A tryptophan on a helix, with leucines, alanines and a methionine close by, marked the binding site on the UPF0102 protein mlr4633 from Mesorhizobium japonicum. The binder was a 120-residue nanobody. All structures were modelled, and every effect described here came from a computed score for the interface, with no experiment to confirm it.

Target sequence: MAERPSASRQKAYRRGHRGEWLAAAALMLKGYRILARRHRTRFGEIDLIARRGDLVVFVEVKARRSLMEAMEAIGHESERRIEAAADIWLSRQADYGRLSMRFDMVAVLPWRWPVHVENAFYGRN

Starting nanobody sequence: QVQLQESGGGLVQAGGSLRLSCAASGSTSGINVYGWYRQAPGKEREFVAGIIRYSFTPYADSVKGRFTISRDNDTVYLQMNSLKPEDTAVYYCAAYRLPPSDYSDSTAYWGQGTQVTVSS

This is the structural model for those sequences.
């Protein structure tokens, strides 16, 4: 009876390319320009960096079975890493002083349009 | 380079229907995300409907159940039924390329727009 432990769906959720691509598409449809994907720093990797006007958004993509599970995947260690990586990226921008930043999450869910959660890493700012 | 041409706009009575088309030409390989947007006078451009290669078709709440987006190769359609005066706007097609490089910017291509006017 437990014929499917969701292994095929979990494979799809855990394949970063597909989930990340869908998250990027959702952001592009909202008017964001995708500036970088899988941006590496010494503090870690940022899944997406996107911009709309003077707002730069640093995005973590979470592929999970539900929104609740995606929200639960947000952790303090992950917050510190993305904030540190974002600071490095921002320091290299020519218009650094004009940019504001936001830390978002995009939940990629089975058979659903992705859910964009603004300020998902809200706490410090 | 990608060029988008919208067509199918016009004047229609409330309750009527129109079908918009957006023909993409040029270097269309890798274009898998399209959107329809609209802008009424004095208002910000707003999202209407999108279509993603995996058959996701998100819609703005104001048009759900009345509008249907579809795609046939490099042509995207917006079937607009039960039109209301509030749907009056210039409708724009957009196409999006996310290049294979992880560090390359995304590219958005826009059409010039087609006017839809719904009289009461």

Numbering ran sequentially along each chain and followed no antibody scheme. The target's site comprised a helical face from W21 to L29, a strand from R33 to R37, and loop residues including W111 to P114. All substitutions were in the binder, and each variant was compared with the baseline, the best design up to that point.

## Variant 1: position 35

The first substitution was G to V at position 35 in CDR1, where the glycine had only grazed target L29. Predicted binding was much weaker. The model could not place the variant with confidence, so its contacts were unknown. A branched side chain may not have fitted where there had been only a hydrogen.

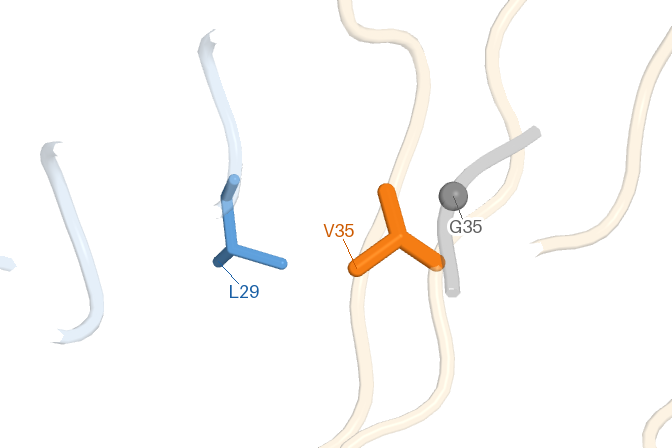
G to V at position 35 near target L29, with the old side chain in gray, the new one in orange and target residues in blue. The close-ups each come from a single predicted structure, whose polar contacts are dashed; the text counts only contacts that most of the models share.

## Variant 2: positions 56 and 98

This variant combined F to R at position 56 in CDR2 with L to R at position 98 in CDR3. F56 had rested on target L22 and W113, and L98 on target W21 and M28. The pair was predicted to impair binding severely, and no reliable pose emerged. Both substitutions put a charge against hydrophobic surface, a plausible cost, though their shares could not be separated.

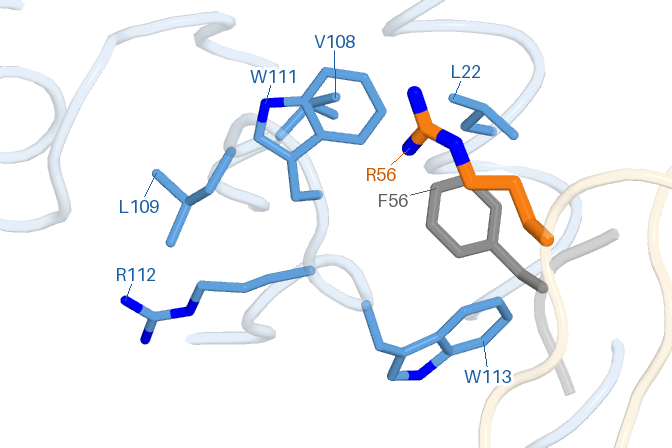
F to R at position 56, with target L22, V108, L109 and W111 to W113.

## Variant 3: position 98

Next came L to E at position 98 alone, replacing the leucine that lay against target W21 and M28. Predicted affinity was lower. The glutamate still reached W21 but not M28. Nearby, binder P99 gained packing on target R37, while binder D102 lost its packing and backbone hydrogen bond there. A carboxylate was probably a poor substitute for leucine on this nonpolar patch.

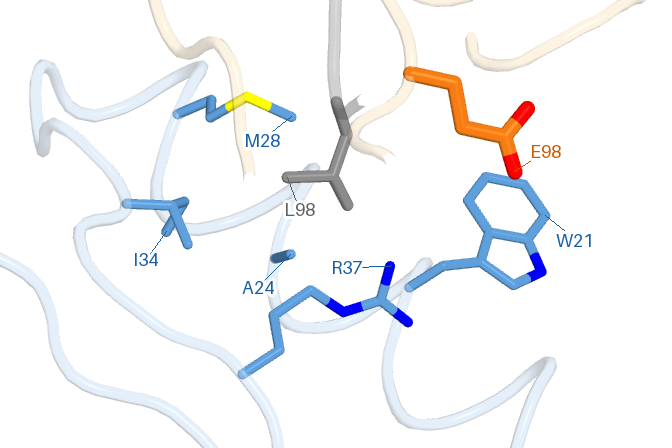
L to E at position 98, with target W21, A24, M28, I34 and R37.

## Variant 4: positions 58 and 96

P to T at position 58 in CDR2 was paired with Y to N at position 96 in CDR3. The proline had contacted target W113, and the tyrosine had covered target M28 and L29. The result was a large predicted loss, without a dependable pose. A small polar amide may have covered M28 and L29 poorly, but the threonine could also have contributed.

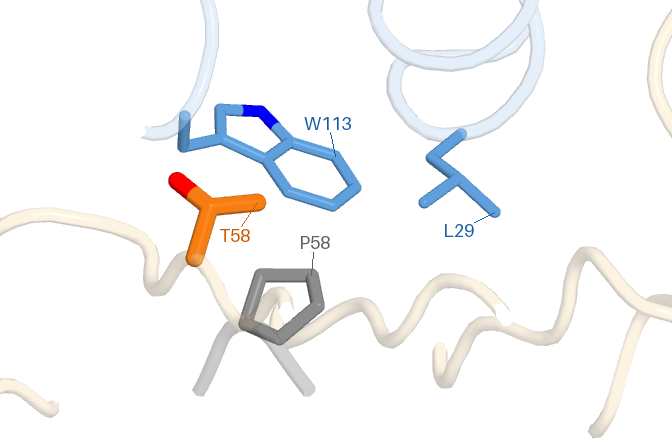
P to T at position 58, with target L29 and W113.

## Variant 5: position 35

The glycine at the edge of target L29 was changed again, G to P at position 35. By the score, this variant was far inferior, and its placement was uncertain. Proline restricts the backbone and removes an amide hydrogen. Together with the valine result, this suggested that the position needed glycine's small size or its backbone freedom.

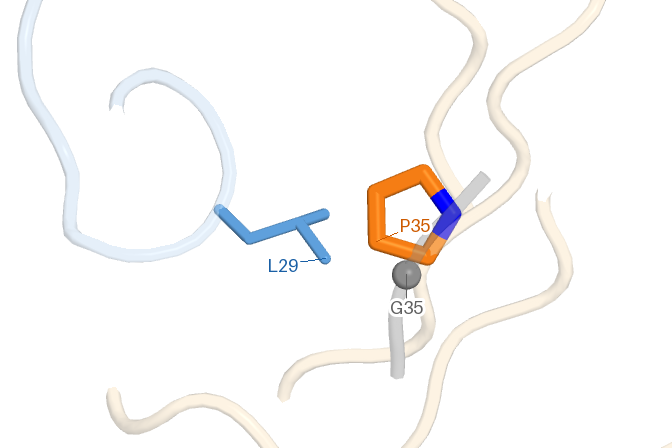
G to P at position 35, beside target L29.

## Variant 6: positions 96 and 100

Two CDR3 substitutions came together, Y to D at position 96 and P to G at position 100. Y96 had packed against target M28 and L29, whereas P100 had only brushed target R37. Predicted binding was far weaker, and the model settled on no trustworthy complex. A charge facing hydrophobic residues, a floppier loop, or both could have been responsible.

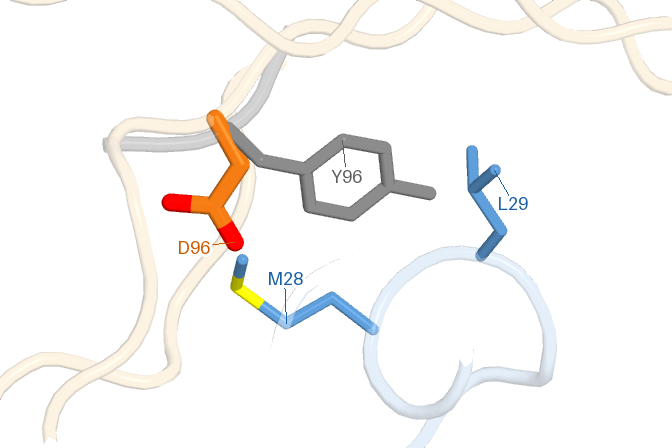
Y to D at position 96 near target M28 and L29, with the variant laid onto the baseline pose.

## Variant 7: position 33

The substitution was V to Y at position 33 in CDR1, where the valine sat among target W21, A25 and L29. Predicted affinity was much lower. No pose was firm enough to interpret, but a tyrosine ring was probably too large for a spot so close to the helix.

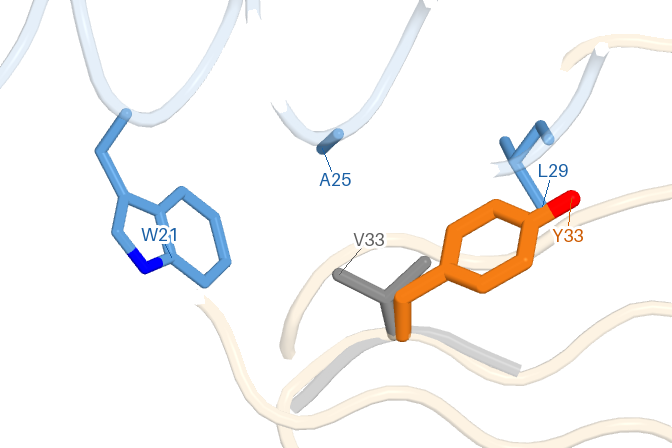
V to Y at position 33 with target W21, A25 and L29, the variant laid onto the baseline pose.

## Variant 8: position 104

S to T at position 104 added a methyl group to a CDR3 residue that had lightly touched target I34 and L35. The change was predicted to impair binding. The threonine made only a glancing contact with target R33. Binder Y96 gained a hydrogen bond to the M28 backbone and L98 reached A25, but binder N32 left W21, and D102 lost its packing and backbone bond with R37. These scattered changes hinted at a small rearrangement without clearly explaining the loss.

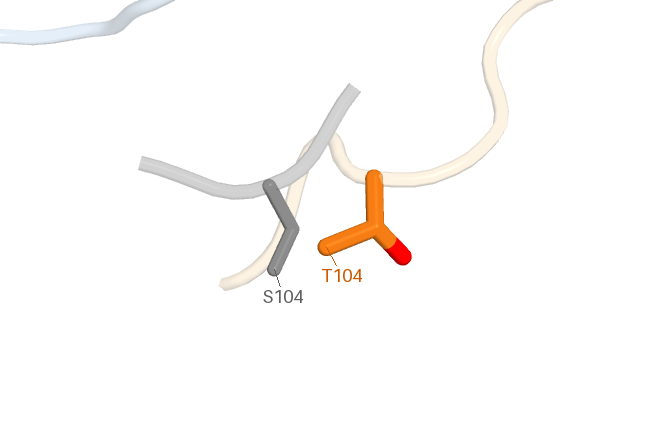
S to T at position 104, with no target residue close enough to be drawn.

## Variant 9: position 58

P to N at position 58 replaced the CDR2 proline that leaned on target W113. Predicted binding was stronger, and this variant became the baseline. The asparagine still packed against W113, but the pose shifted. Binder I52 gained target L22 and A25, and L98 also reached A25. Meanwhile binder D102 gave up its packing and backbone bond with R37, and Y103 left target H39. Removing the proline may have let the nanobody settle more closely on the helix, so the benefit was probably indirect.

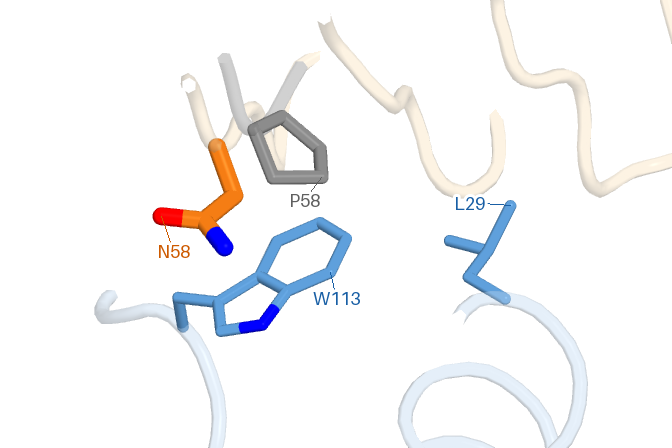
P to N at position 58, with target L29 and W113.

## Variant 10: positions 50 and 52

In CDR2, G to M at position 50 accompanied I to Y at position 52. The glycine had been in marginal contact with target L29 and W113, and the isoleucine had nestled against L22, A25 and W113. A large predicted loss followed, with no credible pose. Both substitutions added bulk between the target's helix and loop, and either may have overfilled that space.

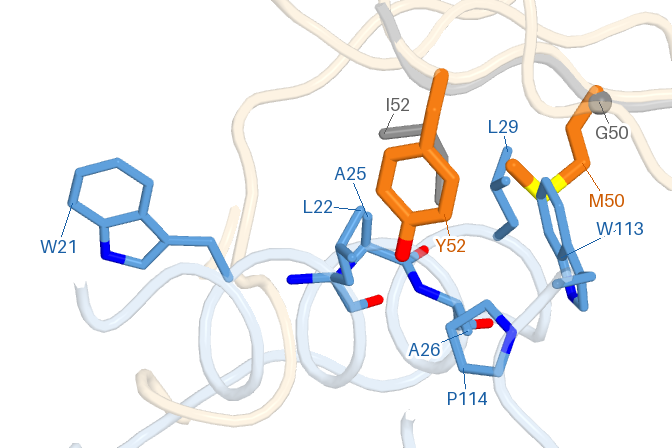
G to M at position 50 and I to Y at position 52, laid onto the baseline pose, with target W21, L22, A25, A26, L29, W113 and P114.

## Variant 11: positions 96 and 103

This variant carried Y to L at position 96 and Y to T at position 103. In the baseline, Y96 lay on target M28 and L29 and hydrogen-bonded to the M28 backbone. Y103 lay on target I34 and R37 and hydrogen-bonded to R37. The variant was far inferior by the score and could not be positioned reliably. Leucine kept position 96 hydrophobic but may have lacked the ring's reach, although the change at 103 left the cause open.

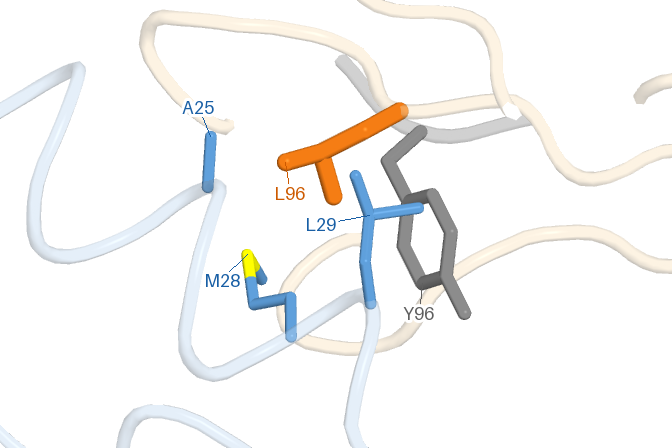
Y to L at position 96, with target A25, M28 and L29.

## Variant 12: position 106

S to W at position 106 replaced a CDR3 serine that touched target M28 and I34 and hydrogen-bonded to the I34 backbone. Predicted affinity was far lower. The tryptophan spread across target A24, M28, I34 and R37, but the hydrogen bond disappeared, and binder Y103 no longer packed on R37. Broader contact apparently did not make up for a small polar group that fitted the edge of the strand.

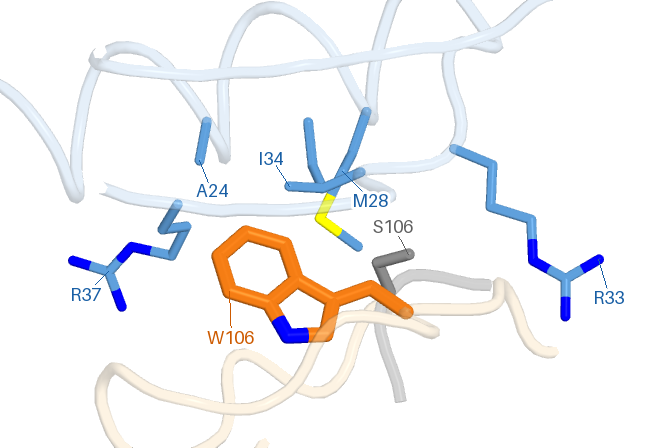
S to W at position 106, with target A24, M28, R33, I34 and R37.

## Variant 13: positions 56 and 96

F to Y at position 56 was combined with Y to A at position 96. F56 now lay along target W111, R112 and W113, while Y96 covered M28 and L29 and bonded to the M28 backbone. Together they were predicted to impair binding greatly, leaving the pose unresolved. Losing the whole ring at 96 seemed the likelier cause, but the added hydroxyl at 56 was not tested alone.

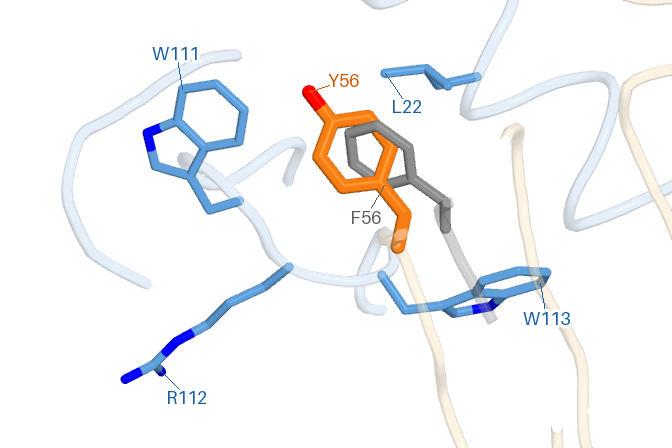
F to Y at position 56, with target L22, W111, R112 and W113.

## Variant 14: positions 50 and 56

The substitutions were G to F at position 50 and F to V at position 56. G50 had skimmed target L29 and W113, and F56 had packed along W111 to W113. Predicted binding was much weaker, and no convincing arrangement was found. Crowding at 50, reduced cover of the target loop at 56, or both might have accounted for it.

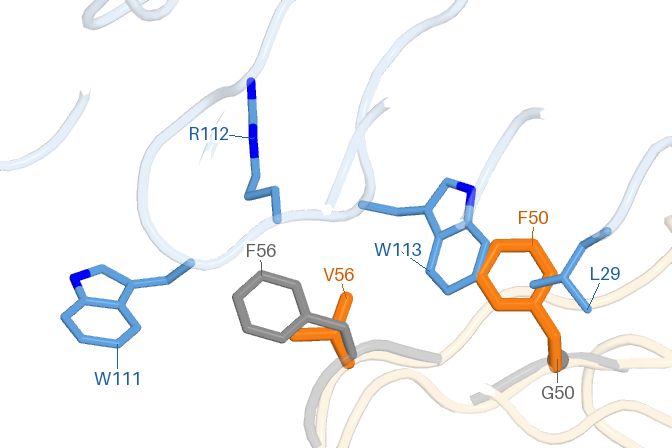
G to F at position 50 and F to V at position 56, laid onto the baseline pose, with target L29 and W111 to W113.

## Variant 15: positions 98 and 106

L to P at position 98 came with S to A at position 106. The leucine had contacted target W21 and A25, and the serine had touched M28 and I34 and bonded to the I34 backbone. The predicted loss was large, and the pose was too uncertain to read. A proline directly before binder P99 and P100 may have distorted CDR3, and alanine had no hydroxyl to offer the strand.

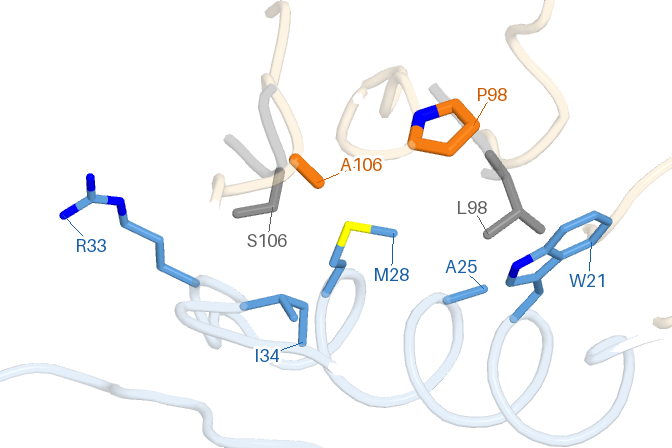
L to P at position 98 and S to A at position 106, laid onto the baseline pose, with target W21, A25, M28, R33 and I34.

## Variant 16: position 98

L to S at position 98 shortened the side chain lying on target W21 and A25. This variant was inferior by the score. The serine kept W21 but lost A25, while binder R53 picked up W21 and binder P99 picked up A24 and M28. As with glutamate, a polar residue seemed to cover the helix less well than leucine, even with neighbors adding contacts.

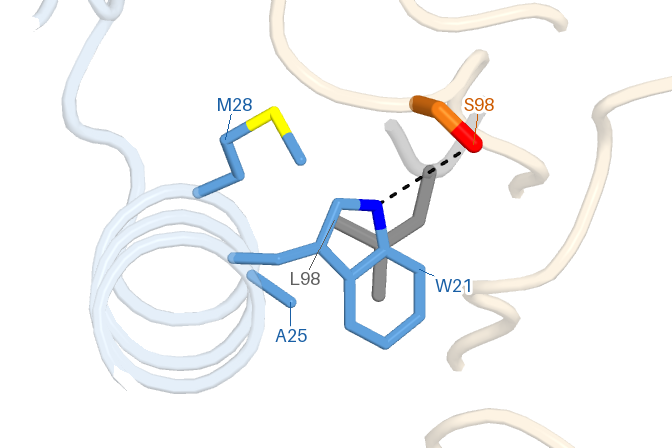
L to S at position 98, with target W21, A25 and M28.

## Variant 17: positions 96 and 103

Y to F at position 96 was paired with Y to V at position 103. Y96 had packed on target M28 and L29 with a hydrogen bond to the M28 backbone, and Y103 had packed on I34 and R37 with a hydrogen bond to R37. The pair gave a predicted gain and became the baseline.

F96 retained M28 and L29 without the hydrogen bond, and V103 had no consistent contact with the target. Binder L98 left A25 and gained I34 and R37, and binder R53 reached W21. The ring at 96 therefore appeared to matter more than its hydroxyl, and the smaller residue at 103 may have made room for L98. Neither substitution could be credited alone.

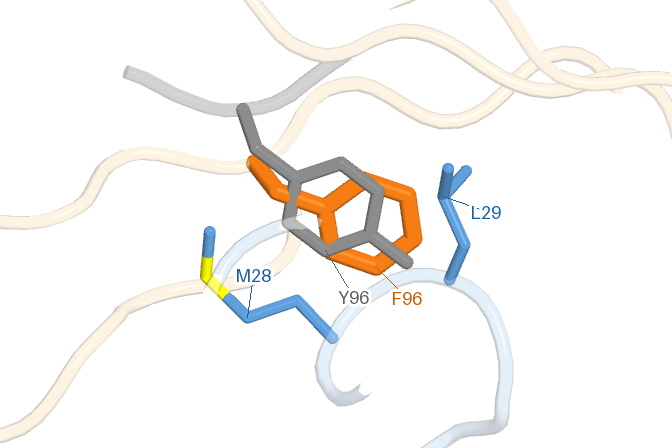
Y to F at position 96, with target M28 and L29.

## Variant 18: positions 105 and 106

D to I at position 105 was made together with S to N at position 106. D105 had packed on target R33 and L35 and formed a salt bridge with R33. S106 had touched M28 and I34 and hydrogen-bonded to the I34 backbone through both its own backbone and its side chain. Predicted affinity was lower. Both new residues merely grazed R33, with the salt bridge and hydrogen bonds gone. This stretch of CDR3 had probably lost its grip on the strand, through either substitution or both.

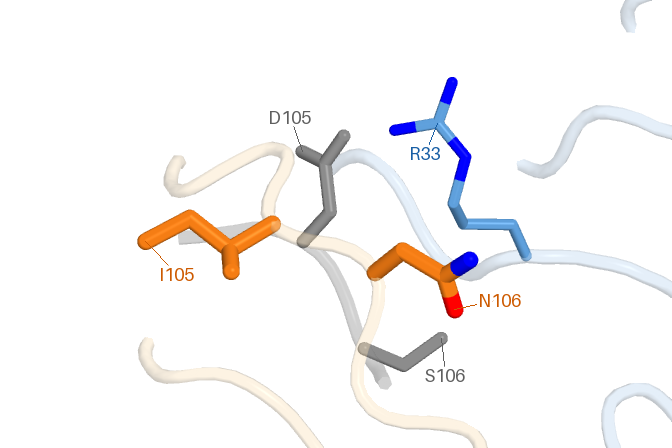
D to I at position 105 and S to N at position 106 near target R33, with the baseline binder laid onto the new pose.

## What the target wanted from a binder

The best design was variant 17, which carried P to N at position 58, Y to F at position 96 and Y to V at position 103. Its predicted binding was far stronger than that of the starting nanobody, and its interface was modelled with confidence.

Final nanobody sequence: QVQLQESGGGLVQAGGSLRLSCAASGSTSGINVYGWYRQAPGKEREFVAGIIRYSFTNYADSVKGRFTISRDNDTVYLQMNSLKPEDTAVYYCAAFRLPPSDVSDSTAYWGQGTQVTVSS

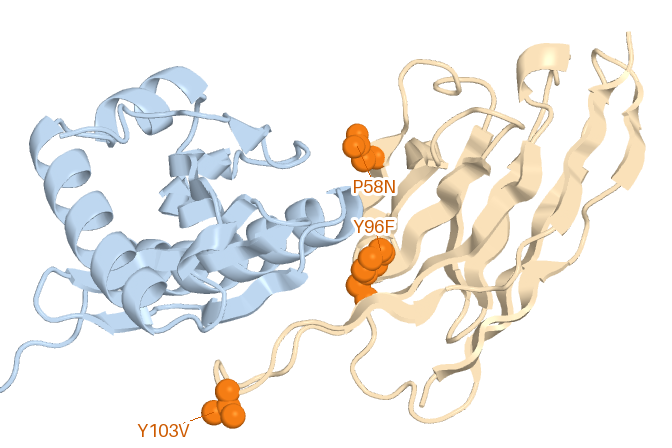
The whole final complex, with the target in pale blue, the binder in pale orange and the side chains that differ from the start as orange spheres.

The predictions favored closely fitted hydrophobic cover for the target helix. That meant a compact valine at binder position 33 against W21, A25 and L29, an aromatic ring at 96 over M28 and L29, and leucine at 98 spanning W21, A24, M28, I34 and R37. Binder I52 and F56 linked the helix to the loop around W113, where asparagine was preferred to proline at 58. From the framework, F47 packed on target L29 and Y37 hydrogen-bonded to its backbone.

Along the target strand, the predictions favored polar partners: an aspartate at binder position 105 for R33, and a small serine at 106 for the I34 backbone. The backbone of binder P99 and P100 hydrogen-bonded to target R37, while the tyrosine at 103 could be given up, at least alongside F96.

The predictions disfavored valine or proline in place of binder G35, bulky rings at 33 or 106, polar or charged residues at 98, and even the small step to threonine at 104. Enlarging G50 or I52, changing F56 and removing the ring at 96 also fared poorly, but only in paired substitutions, so those cautions were less certain.